A nanobody against a bacterial DUF1326 protein, step by step

An isoleucine on a short helix, flanked by leucines and serines, marked the site where this nanobody met its target, a bacterial DUF1326 domain-containing protein. All structures and outcomes described here were predicted by computation, and none was checked by experiment.

Target: MTDPGWAMKGELVLSCNCTVFCPCVLSLGSHPPTEGYCQTWAGFRIDAGHFGEVDLSGLNLGLIMEIPGYMSRGNWTAGLFIDIRASVYAVKALTKIFTGKAGGTTSLLSILVGKFLGVEQVPITYETRDKTRIFQIPKIIDGAVTPIAGKDRDKDTVITNSEYWIAPEIIVARSDKSKMRAFGRNWNFAGRSAEICKLDWRGP

Starting nanobody: QVQLVESGGGLVQPGRSLRLSCAASGYILRGGYVAWYRQAPGKQRELVASIFGENLTKYADSVKGRFTISRDNGKNTVYLQMNSLKPEDTAVYYCNVGPGRYWGQGTQVTVSS

Folding the sequences together gives this model.
């Protein structure tokens, strides 16, 4: 008898307060963020996913994180937004996954997160217009993230072959809009660091 | 390419100690996430201890104060020091890295009179 298998495939976008593309990504958190701390929100679109028999396909999520110093030193604060369409079983499954209690790709969150602010079920949209990812949670997150053009203006700037836990390939991006208000926080990262990754996580 | 080899298991009496090792090849353990899991017959696999970065550690409540996870970067090896062993610690112990990506084959720990 094995633990419930889970998988999530889709896309994610992440926006943070770093003034240049975050140095934590390549250093696996051994280099401090540009401001000495990191504030970030991430948006997730699950195109296909499951947790045992629970279907996660078609659901969106939001995550906020506060990292007081070096990423690898932990003591993060996190809060989770789950698609209003999620069943009670999907909410439980996604909460396990995003708190690192389901093993697999996200298991490191159980050691890194020191304070969990809670879960809110809310309407969440994740859309792509041209190359821009638009992530919105009404009254909470208003985000638009655009890849930075590469040497070939028709292609993105991409980091590949990375040991970054989120994904091995990372599209370097910038936030066109990045407003977040929740849990007593009020953030704006317009013009600052962002990334776009293929979501391809699994466990246990 | 990536290979994890657990060792150090065995049969011991209650109250005794064992030290498990997880040696990695093809994967650098320095600074990364490494976890020990265990699975007893008929039970689900459970997280026992984890280590990340330089010295960030976390333990299951059932093993706190008895087990210690540590890392030797020079040997690319993670250890689980298991003191004051109890019959309920009987299980196959697995090393996991990457997180969730790579698993060892496991080492049996049996605590019995």
């Amino acid at each position: 008898m094995t633990d419930p298998g889970w998988a999530m495939k889709g896309e994610l976008v992440l926006s943070c307060n770093c003034t240049v593309f975050c140095p934590c990504v390549l250093s696996l958190g051994s280099h401090p963020p540009t401001e000495g701390y990191c504030q970030t929100w991430a948006g997730f679109r699950i195109d296909a996913g499951h947790f045992g028999e629970v279907d996660l396909s078609g659901l969106n999520l939001g995550l906020i994180m506060e990292i007081p110093g070096y990423m690898s030193r932990g003591n993060w604060t996190a809060g989770l937004f789950i698609d209003i369409r999620a069943s009670v079983y999907a909410v439980k499954a996604l909460t396990k996954i995003f708190t690192g209690k389901a093993g697999g790709t996200t298991s490191l969150l159980s050691i890194l997160v020191g304070k969990f602010l809670g879960v809110e079920q809310v309407p969440i949209t994740y859309e792509t217009r041209d190359k821009t990812r638009i992530f919105q949670i009404p009254k909470i997150i208003d985000g638009a993230v655009t890849p930075i053009a590469g040497k070939d203006r028709d292609k993105d700037t991409v980091i590949t072959n990375s040991e970054y836990w989120i994904a091995p390939e990372i599209i370097v991006a910038r936030s066109d809009k990045s407003k977040m208000r929740a849990f007593g926080r009020n953030w704006n990262f317009a013009g600052r660091s962002a990334e776009i990754c293929k979501l391809d996580w699994r466990g246990p | 390419q990536v290979q994890l080899v657990e060792s150090g298991g065995g049969l011991v009496q209650p109250g005794r100690s064992l030290r498990l090792s997880c040696a990695a090849s093809g994967y650098i353990l320095r600074g990364g996430y490494v976890a020990w899991y265990r699975q007893a017959p008929g039970k689900q696999r459970e997280l026992v201890a984890s280590i990340f970065g330089e010295n960030l550690t976390k333990y299951a409540d059932s093993v706190k104060g008895r087990f210690t996870i540590s890392r030797d970067n020079g040997k690319n090896t993670v250890y689980l020091q298991m003191n004051s062993l109890k019959p309920e610690d009987t299980a196959v112990y697995y090393c996991n890295v990457g997180p969730g990506r790579y698993w060892g084959q496991g080492t049996q720990v049996t605590v019995s009179s």

Residues are numbered sequentially along each chain, without an antibody numbering scheme. At the start, binder residues Y33, F52, L56 and K58 gathered around that isoleucine, target I111, while binder P99 lay against target T105 and L108.

The first step was S50H in CDR2, where serine only grazed target I111. Predicted affinity increased over the starting design, and the mutation was kept. Histidine packed against I111, probably filling space that serine left empty. This apparently outweighed the loss of binder Y33's contact with I111 and of P99's backbone hydrogen bond to target T105.

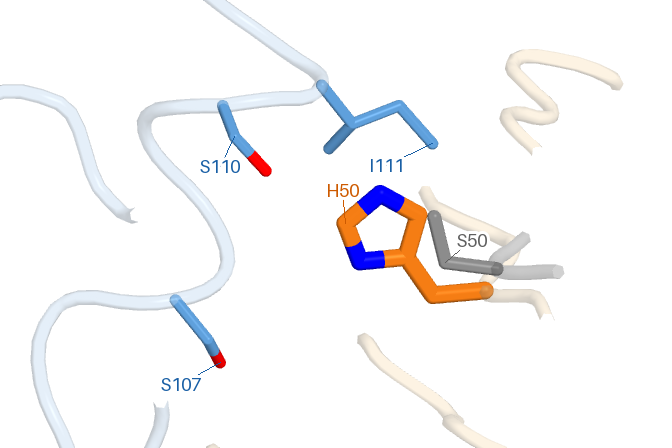
S50H near target S107, S110 and I111, with the old side chain gray, the new one orange and target residues blue. Here and below, any dashes link polar atoms that lie close in one sampled model; some don't hold up in repeat predictions, and the text doesn't count them.

Next came L56V+K58I, also in CDR2. Leucine rested on target R73 and I111, while lysine touched I111 and hydrogen-bonded to the backbone of target S110. The variant looked like a far worse binder than the best design so far, with no reliable predicted pose. Shorter, beta-branched side chains may have lacked the reach, though neither mutation could be blamed alone.

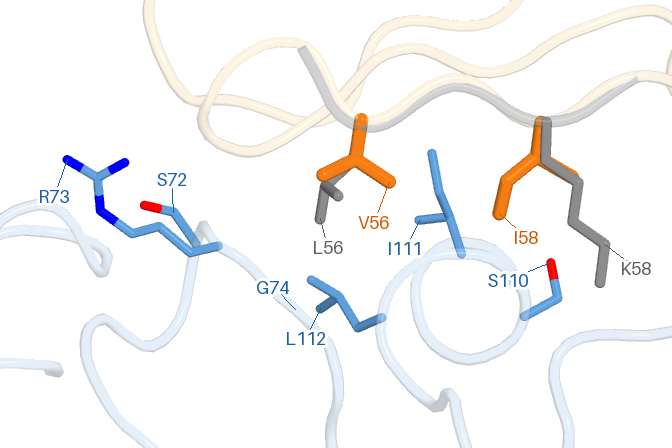
L56V+K58I laid onto the earlier design's pose, near target R73, S110 and I111.

G53W replaced a CDR2 glycine that just brushed target S72. The prediction was strongly unfavorable, and the complex could not be modelled with confidence. Tryptophan may have been too bulky, or the loop may have needed a backbone shape that glycine adopts most easily.

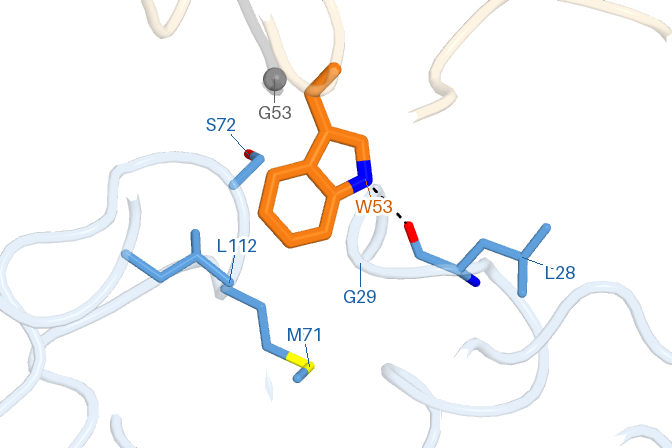
G53W near target M71, S72 and L112.

P99R altered the CDR3 proline lying against target T105, L108 and W165. The mutant was expected to bind less avidly than the best design so far. Arginine kept those contacts and added hydrogen bonds to the T105 backbone, but binder Y27 left target E163. Proline's rigidity may have been worth more than the new bonds.

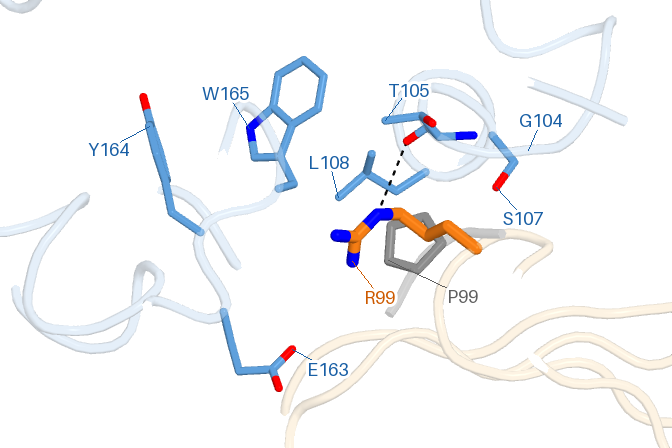
P99R near target T105, L108 and W165.

R101N changed the CDR3 arginine that formed a salt bridge with target E163. It had essentially no effect on predicted binding and was not kept. The pose shifted, and asparagine touched target G104 and hydrogen-bonded to the backbone of P204. Gains and losses elsewhere seemed to balance, so the salt bridge appeared replaceable.

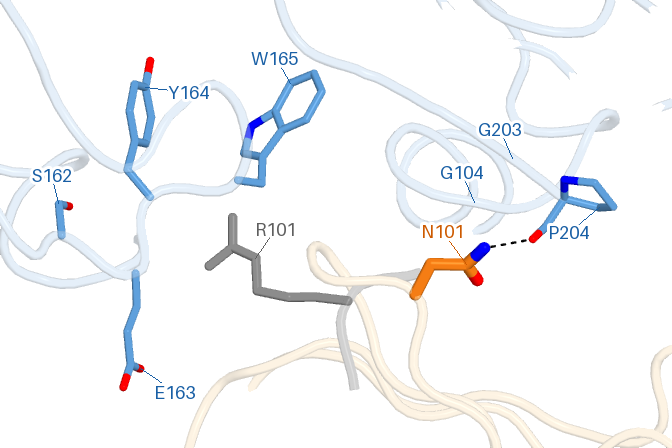
R101N near target G104, E163 and P204.

K58L returned to the lysine that touched target I111 and bonded to the S110 backbone. In predicted binding, this was a setback. Leucine packed on both residues but could not donate the hydrogen bond, suggesting that lysine's polar tip mattered.

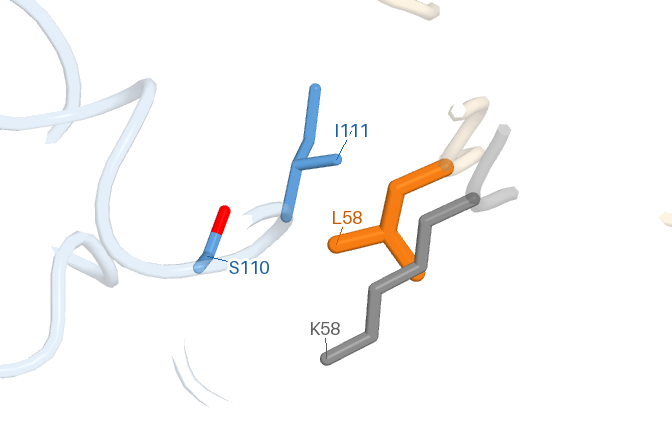
K58L near target S110 and I111.

H50S+N55S restored serine where histidine packed on target I111, and changed a CDR2 asparagine with no lasting target contact. Predicted affinity decreased relative to the best design so far. S50 again scarcely reached I111, and S55 made no stable contact. Binder Y33 regained I111 but lost its hydrogen bond to target S107, and binder Y27 and R101 lost contacts with target E163. This agreed with the first step, although N55S may have contributed.

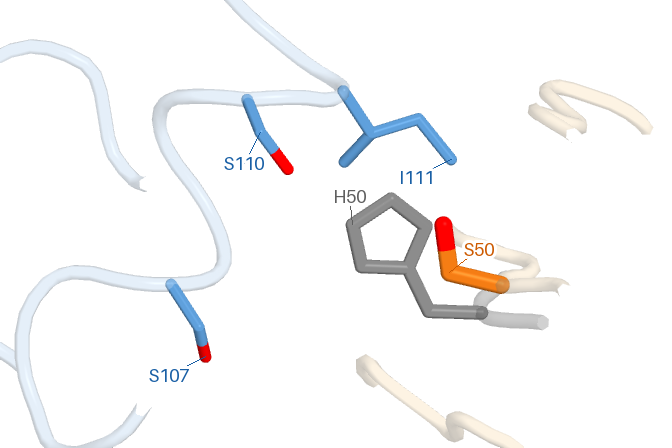
H50S near target S107, S110 and I111.

Y33W changed the CDR1 tyrosine that hydrogen-bonded to target S107 and packed on S107 and L108. In the prediction, the variant looked like a much poorer binder than the best design so far. No dependable pose emerged, perhaps because the larger ring could not fit against the helix or reproduce the hydrogen bond.

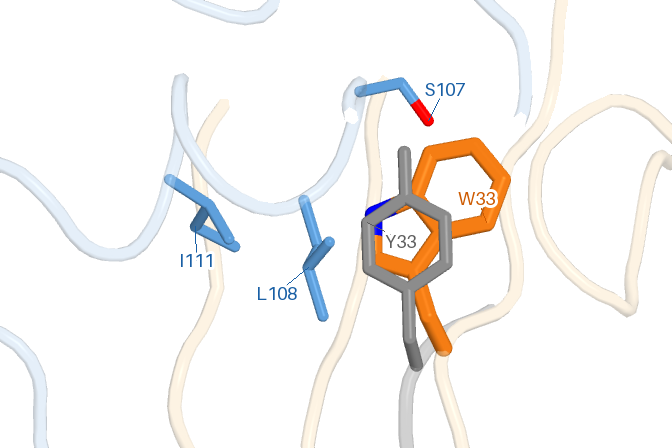
Y33W near target S107, L108 and I111.

Y33F kept the same tyrosine's ring and removed only the hydroxyl that bonded to target S107. This too was predicted to be strongly unfavorable, leaving the pose uncertain. Bulk could not explain this result, so the hydroxyl was the likely feature that both replacements lacked.

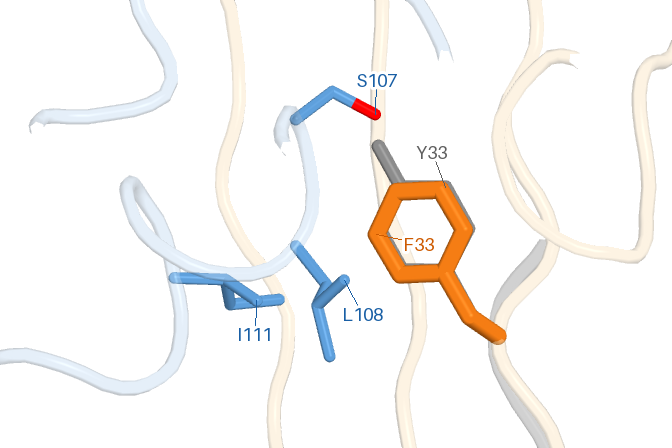
Y33F near target S107, L108 and I111.

E54D shortened a CDR2 glutamate that had no persistent target contact. The mutant was expected to bind about as avidly as the best design so far, and was set aside. Aspartate also stayed out of contact, as might be expected for a similar side chain outside the interface.

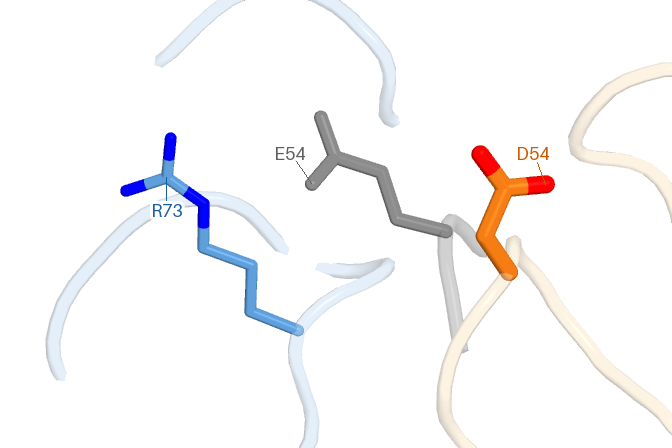
E54D near target R73.

L56A trimmed the leucine resting on target R73 and I111. It impaired predicted binding. Alanine still touched I111 but no longer reached R73, suggesting that leucine's length served to span the two.

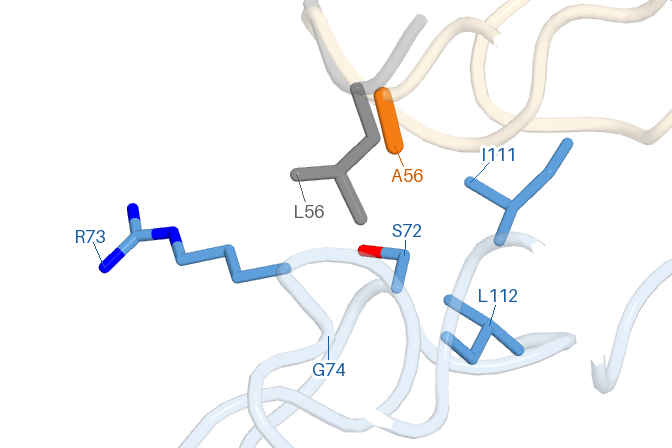
L56A near target R73 and I111.

G32A+G100A added a methyl group to each of two glycines. G32 in CDR1 had no regular target contact, and G100 in CDR3 only skimmed target G104 and T105. The predicted result was an improvement, and this became the best design so far. A100 packed on G104 and T105, while A32 remained out of contact. The new packing was a plausible cause, but either alanine might have stiffened its loop, and neither was tried alone.

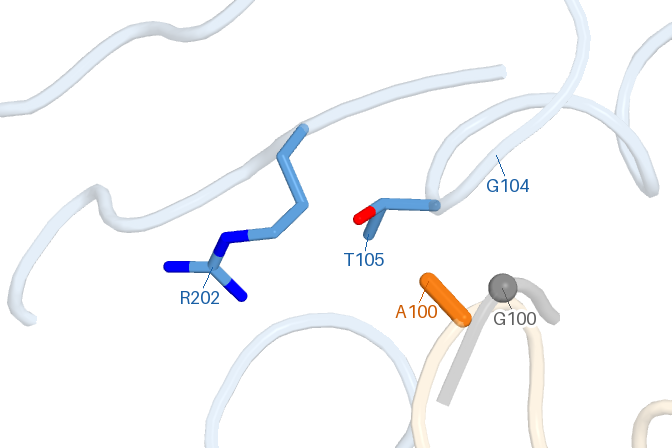
G100A near target G104, T105 and R202.

Y33G+Y102F changed two tyrosines. Y33 bonded to target S107 and packed on L108, and Y102 in CDR3 hydrogen-bonded to target E163. Predicted affinity fell far below that of the best design so far, and no convincing pose was found. Given the earlier results at position 33, losing that tyrosine could have sufficed, leaving the effect of Y102F unknown.

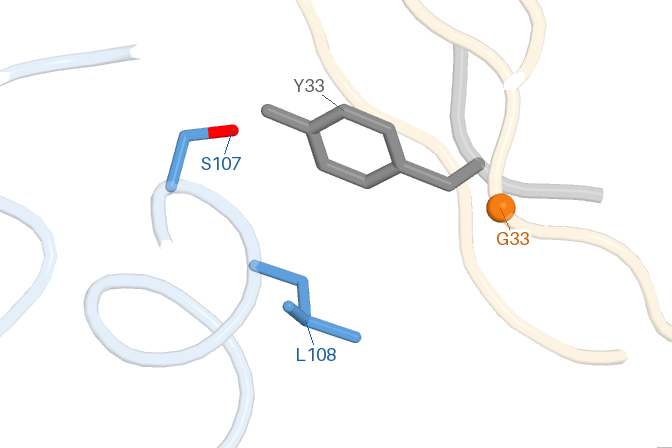
Y33G near target S107 and L108.

G53S+T57M changed two CDR2 residues that lightly touched target S72 and I111, respectively. The variant looked like a far weaker binder in the model. Serine packed on S72 and bonded to its backbone, while methionine stayed at the fringe of I111. However, binder Y37 and R101 lost hydrogen bonds to the backbones of target G104 and E163. As with G53W, losing glycine may have distorted the loop, but T57M could also have been responsible.

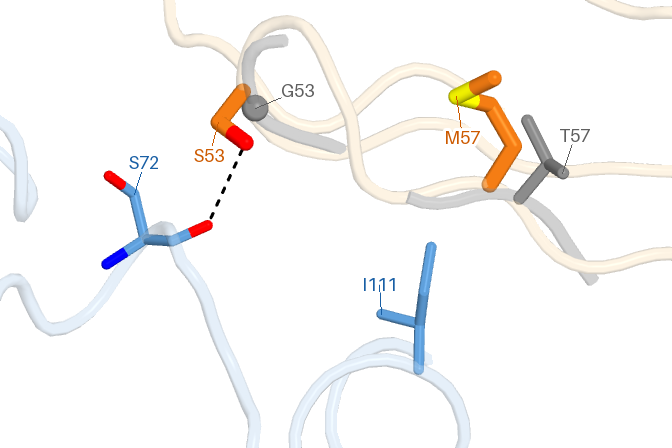
G53S+T57M near target S72 and I111.

Y27F removed the hydroxyl from a CDR1 tyrosine lying against target E163. The prediction was unfavorable. Phenylalanine kept that packing, so the contacts did not explain the decline.

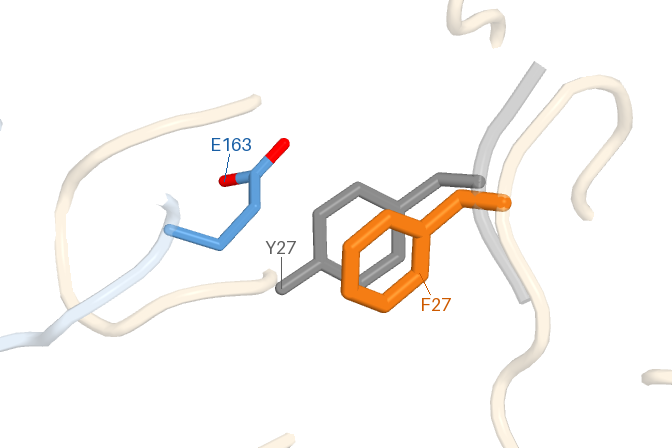
Y27F near target E163.

G98N gave a side chain to a CDR3 glycine without a consistent target contact. The mutant was expected to bind far more avidly than the best design so far, and was kept. Asparagine hydrogen-bonded to both the backbone and the side chain of target E163. Binder R101 gained a bond to the backbone of target S162, and binder Q44 reached target P204, although binder F52 lost contact with target L108. The amide probably anchored CDR3 to the target's E163 loop.

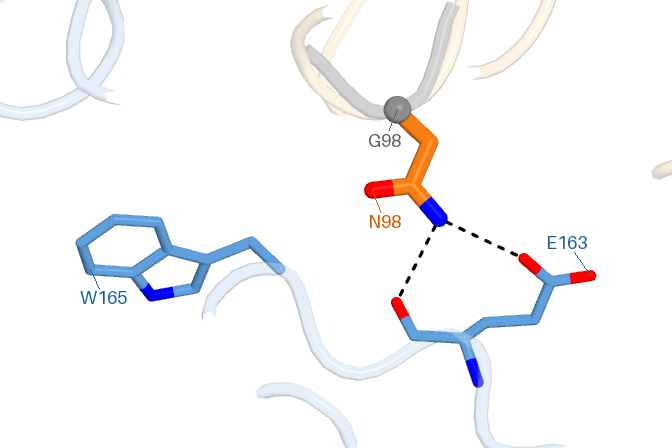
G98N near target E163 and W165.

The best design overall carried G32A+S50H+G98N+A100 in place of the original residues, the last from G100A. It had a confidently modelled interface and was predicted to bind far better than the start.

Final nanobody: QVQLVESGGGLVQPGRSLRLSCAASGYILRGAYVAWYRQAPGKQRELVAHIFGENLTKYADSVKGRFTISRDNGKNTVYLQMNSLKPEDTAVYYCNVNPARYWGQGTQVTVSS

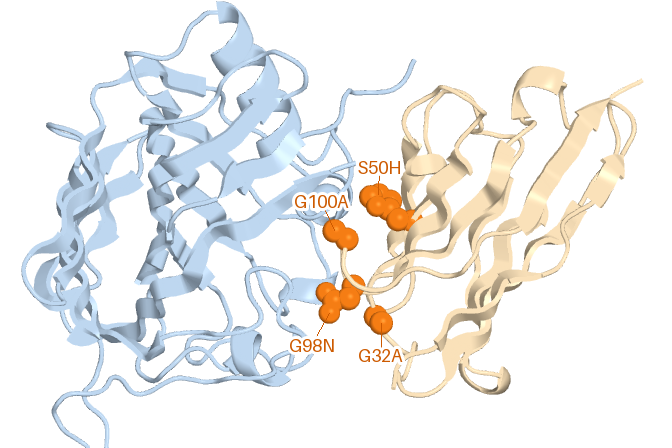
The final complex, with the target pale blue, the binder pale orange and the side chains that differ from the start as orange spheres.

Against the target helix from S107 to L112, the predictions favored a mix of packing and well-placed hydrogen bonds. They favored binder Y33 with its hydroxyl on S107, histidine at 50 against I111, leucine at 56 spanning R73 and I111, and lysine at 58 reaching the S110 backbone. Binder F52 also covered I111 and L112 but was never varied.

At the target's loops, the predictions favored polar partners for E163, above all asparagine at binder position 98, supported by Y27, R101 and Y102, though R101 appeared replaceable. Near target T105 they favored proline at 99 and, as part of a pair of mutations, alanine at 100. They argued against replacing binder Y33 or G53, removing the Y27 hydroxyl, shortening L56, or making position 58 purely hydrophobic. New hydrogen bonds did not always help, and the variants that fared worse despite them had also lost contacts elsewhere.